The starting design is a 67-residue minibinder that lays two helices against a largely helical surface of a putative TetR-family transcriptional regulator from Gammaproteobacteria. All structures and binding effects described here are model predictions, and experiments might show something different.

Target sequence: MATTRDLLVDTMKQLLWERGYDATSPNHVLERSGVGKGSFYHHFKSKKDLAVAAMEARADDLIAEFDSLISQSSGDWFDKVCAYLQLPRHALKGCRMGRIVQDPSVGDDQLLAPLDRYFSTMHQRFSGIYQEAQRQDKLAKTIPAEALATLTLSVIQGGFVVGKATSQDQIVDETSGSFMTLLESLKRH

Starting binder sequence: DDDDDDDDDEDRREKRKRIVKQWFRSLIKVLIAILNPLKKNDSSPEEVRAVRKFIKNVYRWFNRFMN

Co-folded model of the target and the binder:
């Protein structure tokens, strides 16, 4: 049931994560997808148009994965946040949205829009969790929820960047563990 | 066979180091913005200790990468 357009988008999602934007050519997409050149350009005028569509689709996937995890997780705010921080490493191996930030071309406004949407949405999601926990007197109110959300995203992205740069999975685990210890100290009983 | 940009590995490594440095600075700024109000509140000594411990861990992570 997948359309040719969907196949191209899914192929580019994979290549952007594996190779980044600058290292991915239209020919890489054609070879991986099996789609012909004419059909490719019927759907997308350029590598950039396809990449933007792929980044938007990736953002939707990741937001839905987050929402699904939070809705399925039992327990309070702390349990839910920790469940996300402890997701299996292959799900956190190199951020699927953040990988692209390393490429020189990402300064382009079209490529920045899906990134901005994804990170703004995730910031809103974490802020909401922390705000509700504070309203319920389950999380200390001394630190603004929005600052905790910014910190949460910074820790997650830092774990990806440092872990990938050093090829050391242990650093990612240490980052997540230290942050969860900080969050635990902010719990209210 | 022409999709390999490993020929510029040092440039990519330096670019990744620059991105990590930018992230580190941003993270520390957020942590200091959290810590300073807590220090002005005598009723938050455990939270101050926890934030300071986390800042120490962030410096340890950064030093591992930069060394």
């Amino acid at each position: 049931m997948a359309t040719t357009r969907d196949l191209l988008v899914d192929t580019m999602k994979q290549l952007l994560w594996e190779r980044g934007y600058d290292a991915t050519s239209p020919n890489h997409v054609l070879e991986r997808s099996g789609v012909g050149k004419g059909s490719f350009y019927h759907h997308f005028k350029s590598k950039k148009d396809l990449a933007v569509a792929a980044m938007e689709a990736r953002a939707d996937d990741l937001i839905a994965e987050f929402d699904s995890l939070i809705s399925q997780s039992s327990g309070d705010w702390f349990d839910k946040v920790c469940a996300y921080l402890q997701l299996p490493r292959h799900a956190l191996k190199g951020c699927r949205m953040g990988r692209i930030v390393q490429d020189p071309s990402v300064g382009d406004d079209q490529l920045l829009a899906p990134l901005d949407r994804y990170f703004s949405t995730m910031h809103q999601r974490f802020s909401g969790i922390y705000q509700e926990a504070q309203r319920q007197d389950k999380l200390a109110k001394t630190i603004p929820a929005e600052a905790l959300a910014t910190l949460t995203l910074s820790v997650i992205q830092g774990g990806f960047v440092v872990g990938k740069a050093t090829s050391q999975d242990q650093i990612v685990d240490e980052t997540s563990g230290s942050f969860m210890t900080l969050l635990e100290s902010l719990k209210r009983h | 066979d022409d999709d390999d940009d490993d020929d510029d590995d040092e440039d990519r490594r330096e670019k990744r180091k620059r991105i990590v440095k930018q992230w580190f600075r941003s993270l520390i700024k957020v942590l200091i913005a959290i810590l300073n109000p807590l220090k002005k509140n005598d009723s938050s000594p455990e939270e101050v200790r926890a934030v300071r411990k986390f800042i120490k861990n962030v410096y340890r992570w950064f030093n591992r990468f930069m060394n």

Residues cited with numbers above 100 belong to the target, and the rest to the binder. On the binder's first helix, V30, L31, I34 and L38 cover a patch formed by target I143, A147, T150 and L151, while W23 hydrogen-bonds to the backbone of S154. On the second, F54 sits among target V155, S178, F179 and L182, N57 and W61 meet S178, and R64 forms a salt bridge with E174. Each variant is made from and compared with the reference, the best design so far.

The variant D3->N + L27->I + L31->V is computed to be unfavorable. In the reference, L31 rests against target L151, L27 grazes L151, S154 and V155, and D3 makes no lasting contact. The variant cannot be placed reliably. A shorter valine may fall short of L151, but the three effects cannot be separated.

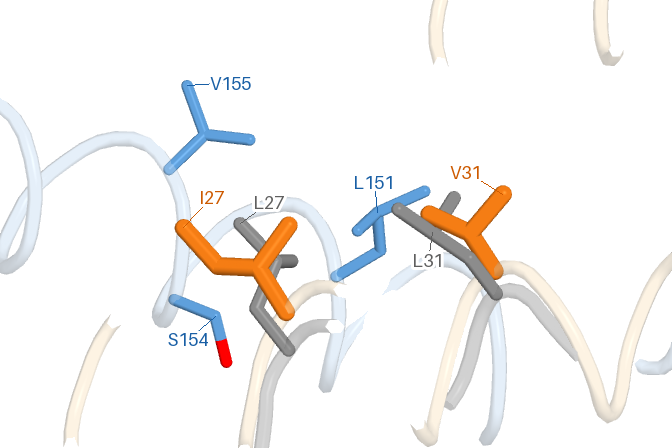
L27->I and L31->V near target L151, S154 and V155, with old side chains in gray, new ones in orange and target residues in blue. In every panel, a dashed line is a polar contact in that particular model; the description keeps to bonds found in a majority of the models.

With L38->M + D42->G + W61->F, predicted affinity increases, and this variant becomes the reference. M38 keeps the leucine's contact with target I143, and G42 brushes T142, where the aspartate had no steady partner. The smaller ring of F61 retains T175 and S178 and adds E174. Elsewhere, binder V20 reaches V162, P37 meets P144, and N41 hydrogen-bonds to the T142 backbone. Glycine may let the loop settle closer, although no single change can be credited.

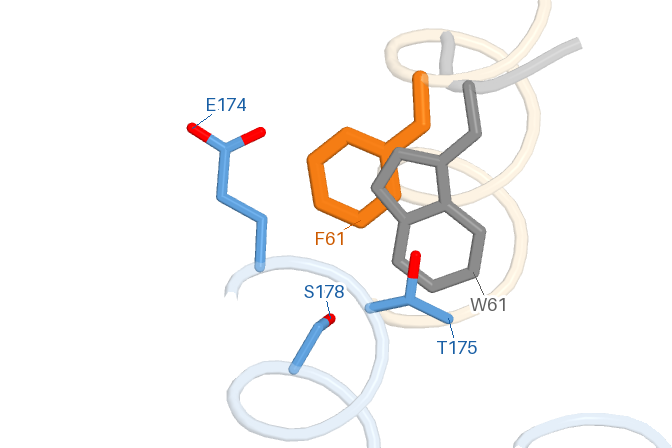
W61->F beside target E174, T175 and S178.

I34->L is predicted to be strongly deleterious. The isoleucine fits among target I143, A147 and L151, whereas the leucine variant has no dependable binding mode. Because the two residues match in size and are both hydrophobic, the position of the side-chain branch probably matters.

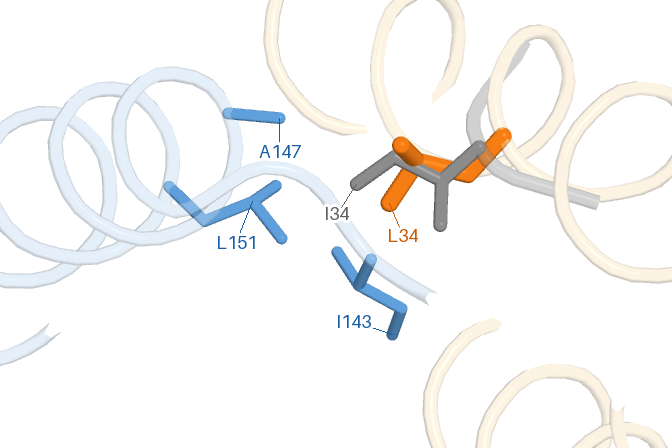
I34->L among target I143, A147 and L151.

For N57->W, predicted affinity increases greatly, and the change is carried forward. Asparagine offers only a hydrogen bond to target S178. Tryptophan also bonds to S178, while laying its ring against that residue and T175. Binder L27 and I34 gain contacts, although hydrogen bonds from N41 and E47 to T142 disappear, as does the contact of F61 with S178. The indole plausibly helps by burying more surface while still supplying a hydrogen-bond donor.

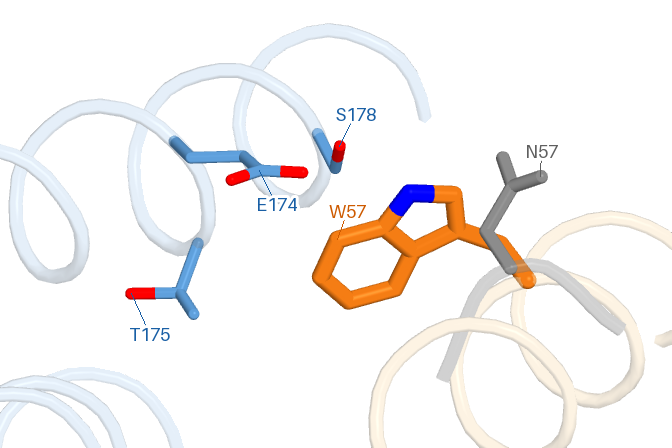
N57->W next to target E174, T175 and S178.

Made on this new reference, I34->L is again computed to be highly unfavorable. Isoleucine here touches target P144, A147, L148 and L151, but leucine reaches only I143. Binder L27, V30 and P37 also lose contacts, suggesting that the altered shape unseats this stretch of the first helix.

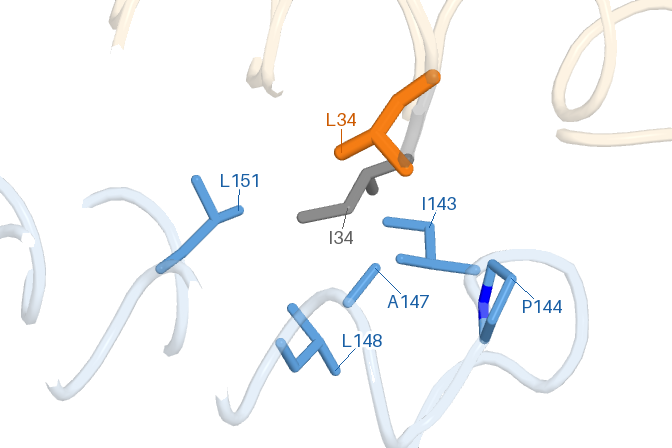
I34->L with target I143, P144, A147, L148 and L151.

E47->D decreases predicted affinity. The shorter aspartate preserves both the contact with target L186 and the salt bridge to R188, and adds a hydrogen bond to T142. Meanwhile, binder I34 trades P144 and L148 for I143, and L27 loses L151. The cost may lie in this shifted packing, since the local contacts do not explain it.

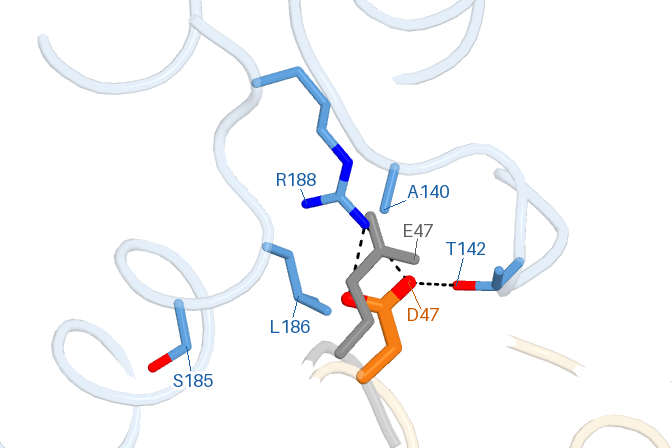
E47->D near target A140, T142, S185, L186 and R188.

V20->R brings a large decrease in predicted affinity. Valine lies against target V162, and with arginine no convincing complex emerges. A long, charged side chain is probably hard to accommodate at this small nonpolar contact.

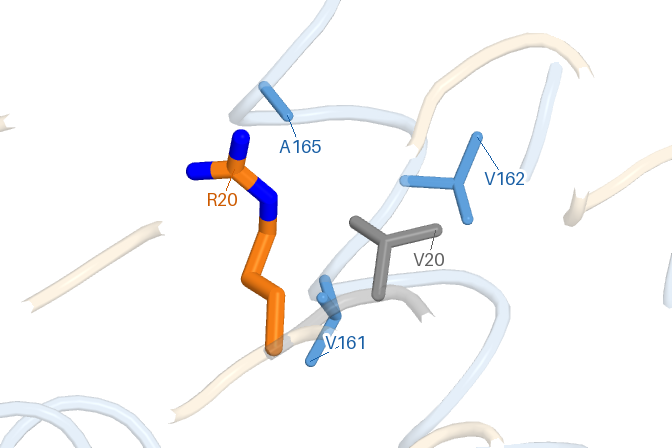
V20->R facing target V161, V162 and A165.

The pair F54->N + R64->K is predicted to be severely deleterious. F54 normally fills the site formed by target V155, S178, F179 and L182, and R64 pairs with E174, but the variant's placement is uncertain. Lysine keeps the positive charge, so replacing the aromatic ring with a small polar amide is the likelier cause.

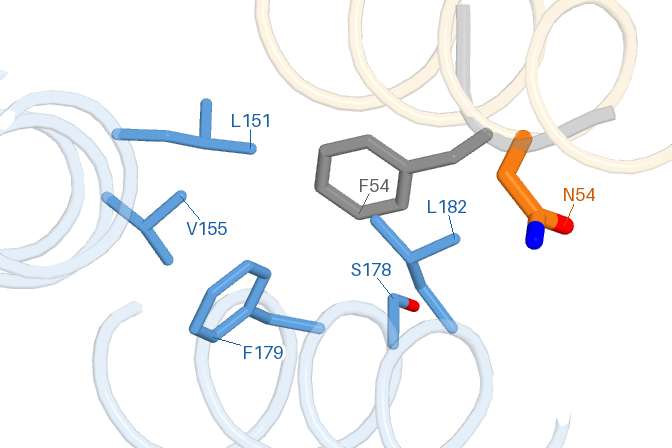
F54->N among target L151, V155, S178, F179 and L182, with the variant superimposed on the reference pose.

Predicted affinity decreases sharply only if the model is taken at face value, as for every outcome here, and that caveat needs no repeating.

S43->V + F54->M is computed to be very unfavorable. Valine lacks the hydroxyl of S43, a residue that hydrogen-bonds to target T142, and methionine puts a flexible chain where a flat ring meets V155, F179 and L182. Either loss could matter, and there is no reliable structure to distinguish them.

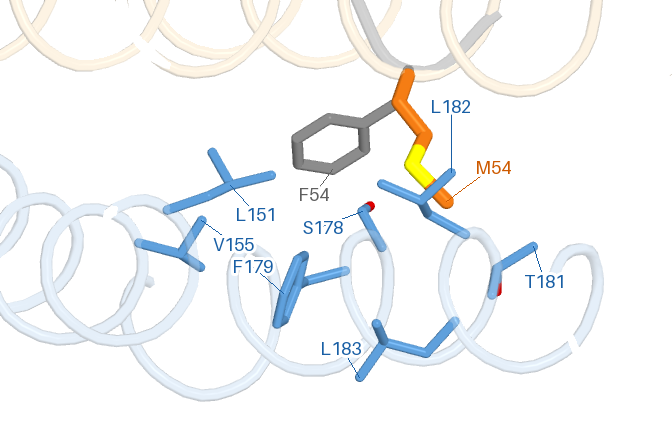
F54->M overlaid on the reference pose, with target L151, V155, S178, F179, T181, L182 and L183.

K53->R is predicted to be neutral, so the reference stands. Lysine has no persistent target contact and arginine only skims S185, consistent with a conservative exchange at the rim of the interface.

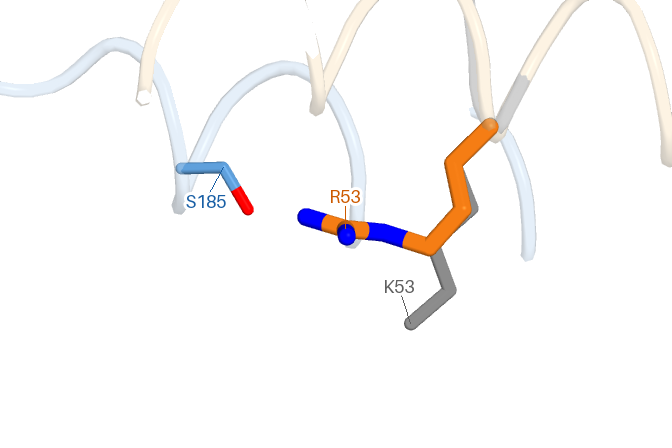
K53->R near target S185.

With F54->L alone, predicted affinity decreases steeply. The phenylalanine's contacts with target V155, S178, F179 and L182 give way to an ill-defined binding mode. This isolates position 54 and suggests that hydrophobicity is insufficient there without the ring's size and shape.

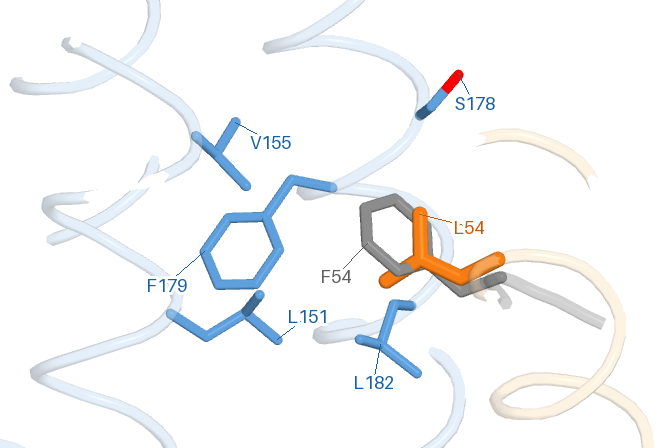
F54->L surrounded by target L151, V155, S178, F179 and L182.

V30->P + W57->E is computed to be strongly unfavorable. Proline keeps the valine's contacts with target T150 and L151, though it may distort the helix. Glutamate only grazes S178, giving up the tryptophan's hydrogen bond and its contact with T175. Binder F61 also loses V162 and I171, and I34 loses P144, so both changes may contribute.

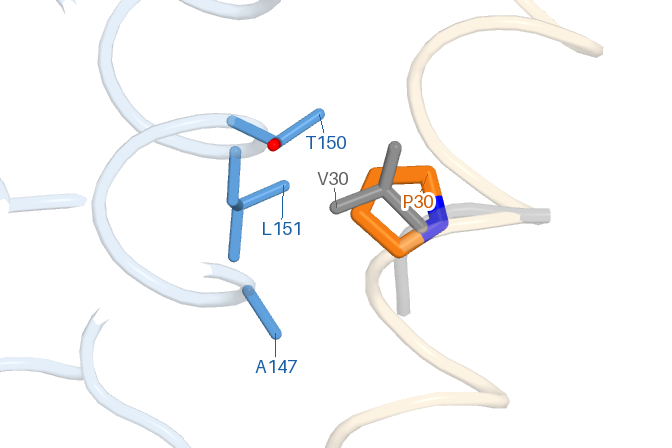
V30->P beside target A147, T150 and L151.

For V30->L + F54->M, the predicted effect is highly deleterious. The variant has no trustworthy placement. Leucine may crowd target T150 and L151, where valine fits, but losing the ring at position 54 could suffice, given the earlier substitutions there.

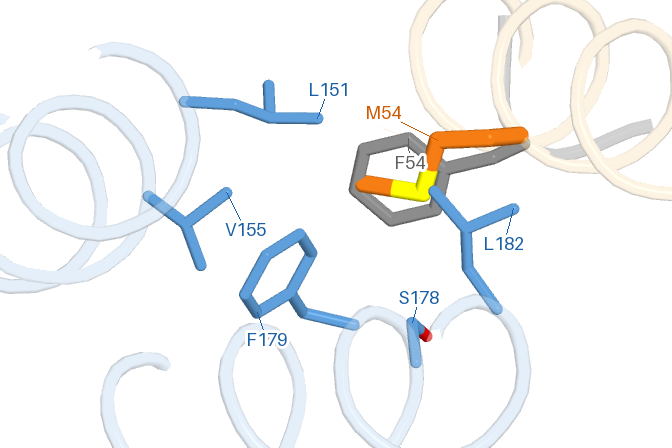
F54->M with target L151, V155, S178, F179 and L182.

L27->I + F62->V is predicted to be beneficial, and both changes enter the reference. I27 keeps the leucine's contact with target L151 but drops S154, while position 62 has no steady contact before or after. These contacts do not explain the gain. The result does hint that L27->I was not the liability in the first variant, although the background differs.

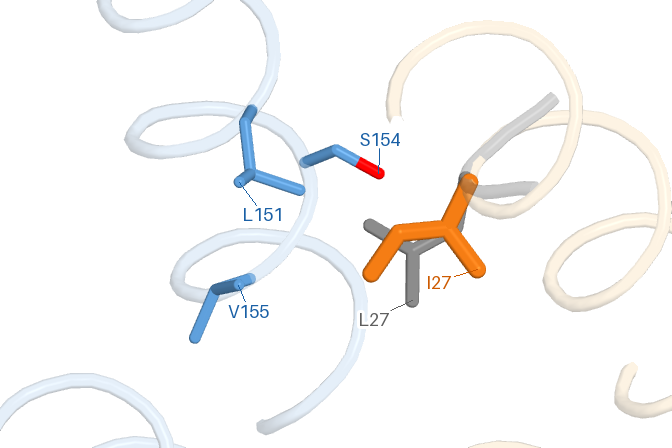
L27->I against target L151, S154 and V155.

W23->V + M38->L + E47->F greatly decreases predicted affinity. Valine cannot reproduce the tryptophan's hydrogen bond to target S154 and offers less surface to G158 and V162, while phenylalanine cannot form a salt bridge with R188. Leucine merely restores the starting residue beside I143. The variant cannot be positioned with confidence, and the share of each change is unknown.

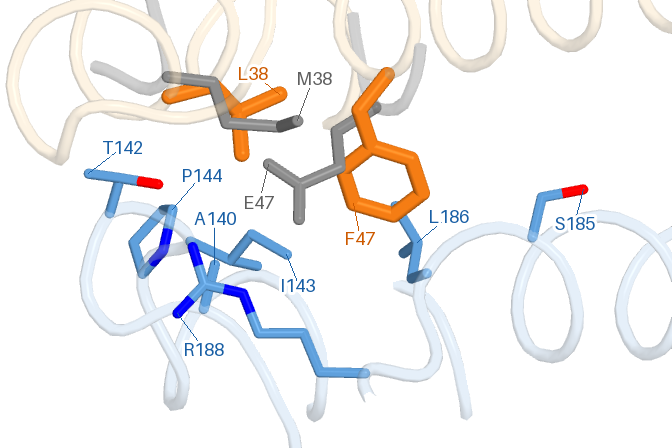
E47->F and M38->L superimposed on the reference pose, near target A140, T142, I143, P144, S185, L186 and R188.

On the current reference, E47->D is predicted to be neutral and is not retained. Aspartate stays against target L186 but loses the salt bridge with R188. Since the same change was unfavorable earlier with that bridge intact, the bridge appears not to decide the outcome.

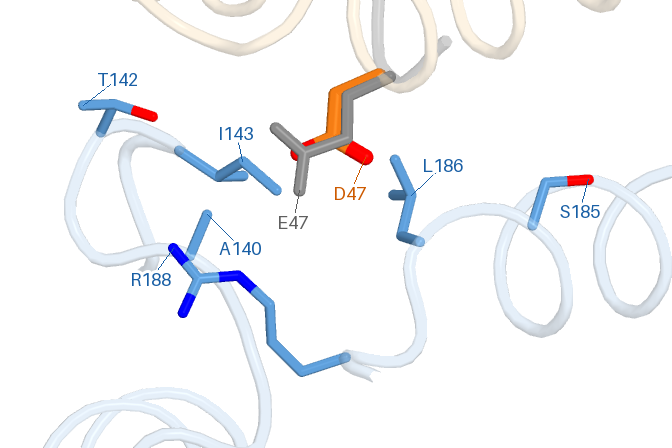
E47->D with target A140, T142, I143, S185, L186 and R188.

The best design overall carries L27->I + L38->M + D42->G + N57->W + W61->F + F62->V. It is computed to be far more favorable than the start, and its interface is predicted with confidence.

Final binder sequence: DDDDDDDDDEDRREKRKRIVKQWFRSIIKVLIAILNPMKKNGSSPEEVRAVRKFIKWVYRFVNRFMN

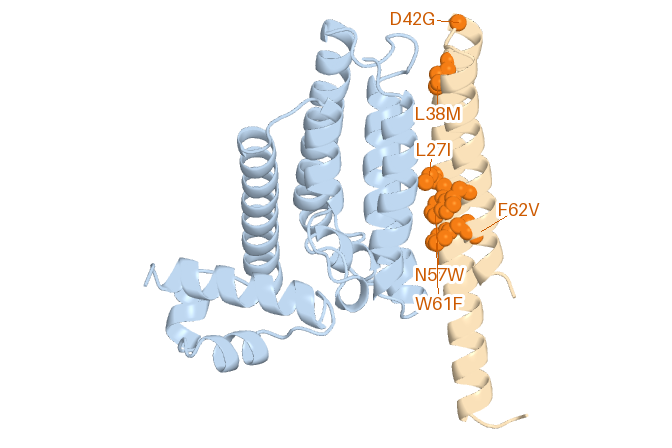
The final complex, with the target in pale blue, the binder in pale orange and side chains that differ from the start as orange spheres.

Against this target, the predictions favor closely fitted hydrophobic side chains on both binder helices. The clearest preferences are isoleucine at 34 against target P144, A147, L148 and L151, phenylalanine at 54 against V155, F179 and L182, and tryptophan at 57, combining packing with a hydrogen bond to S178. A small nonpolar residue suits position 20. W23, I27, V30, L31, M38 and F61 extend the interface, though they are tested only in combinations. At the rim, position 53 accepts lysine or arginine, and glutamate at 47 fares at least as well as aspartate. The predictions argue against arginine at 20, against giving up the ring at 54, and against treating leucine as a safe substitute at either 34 or 54.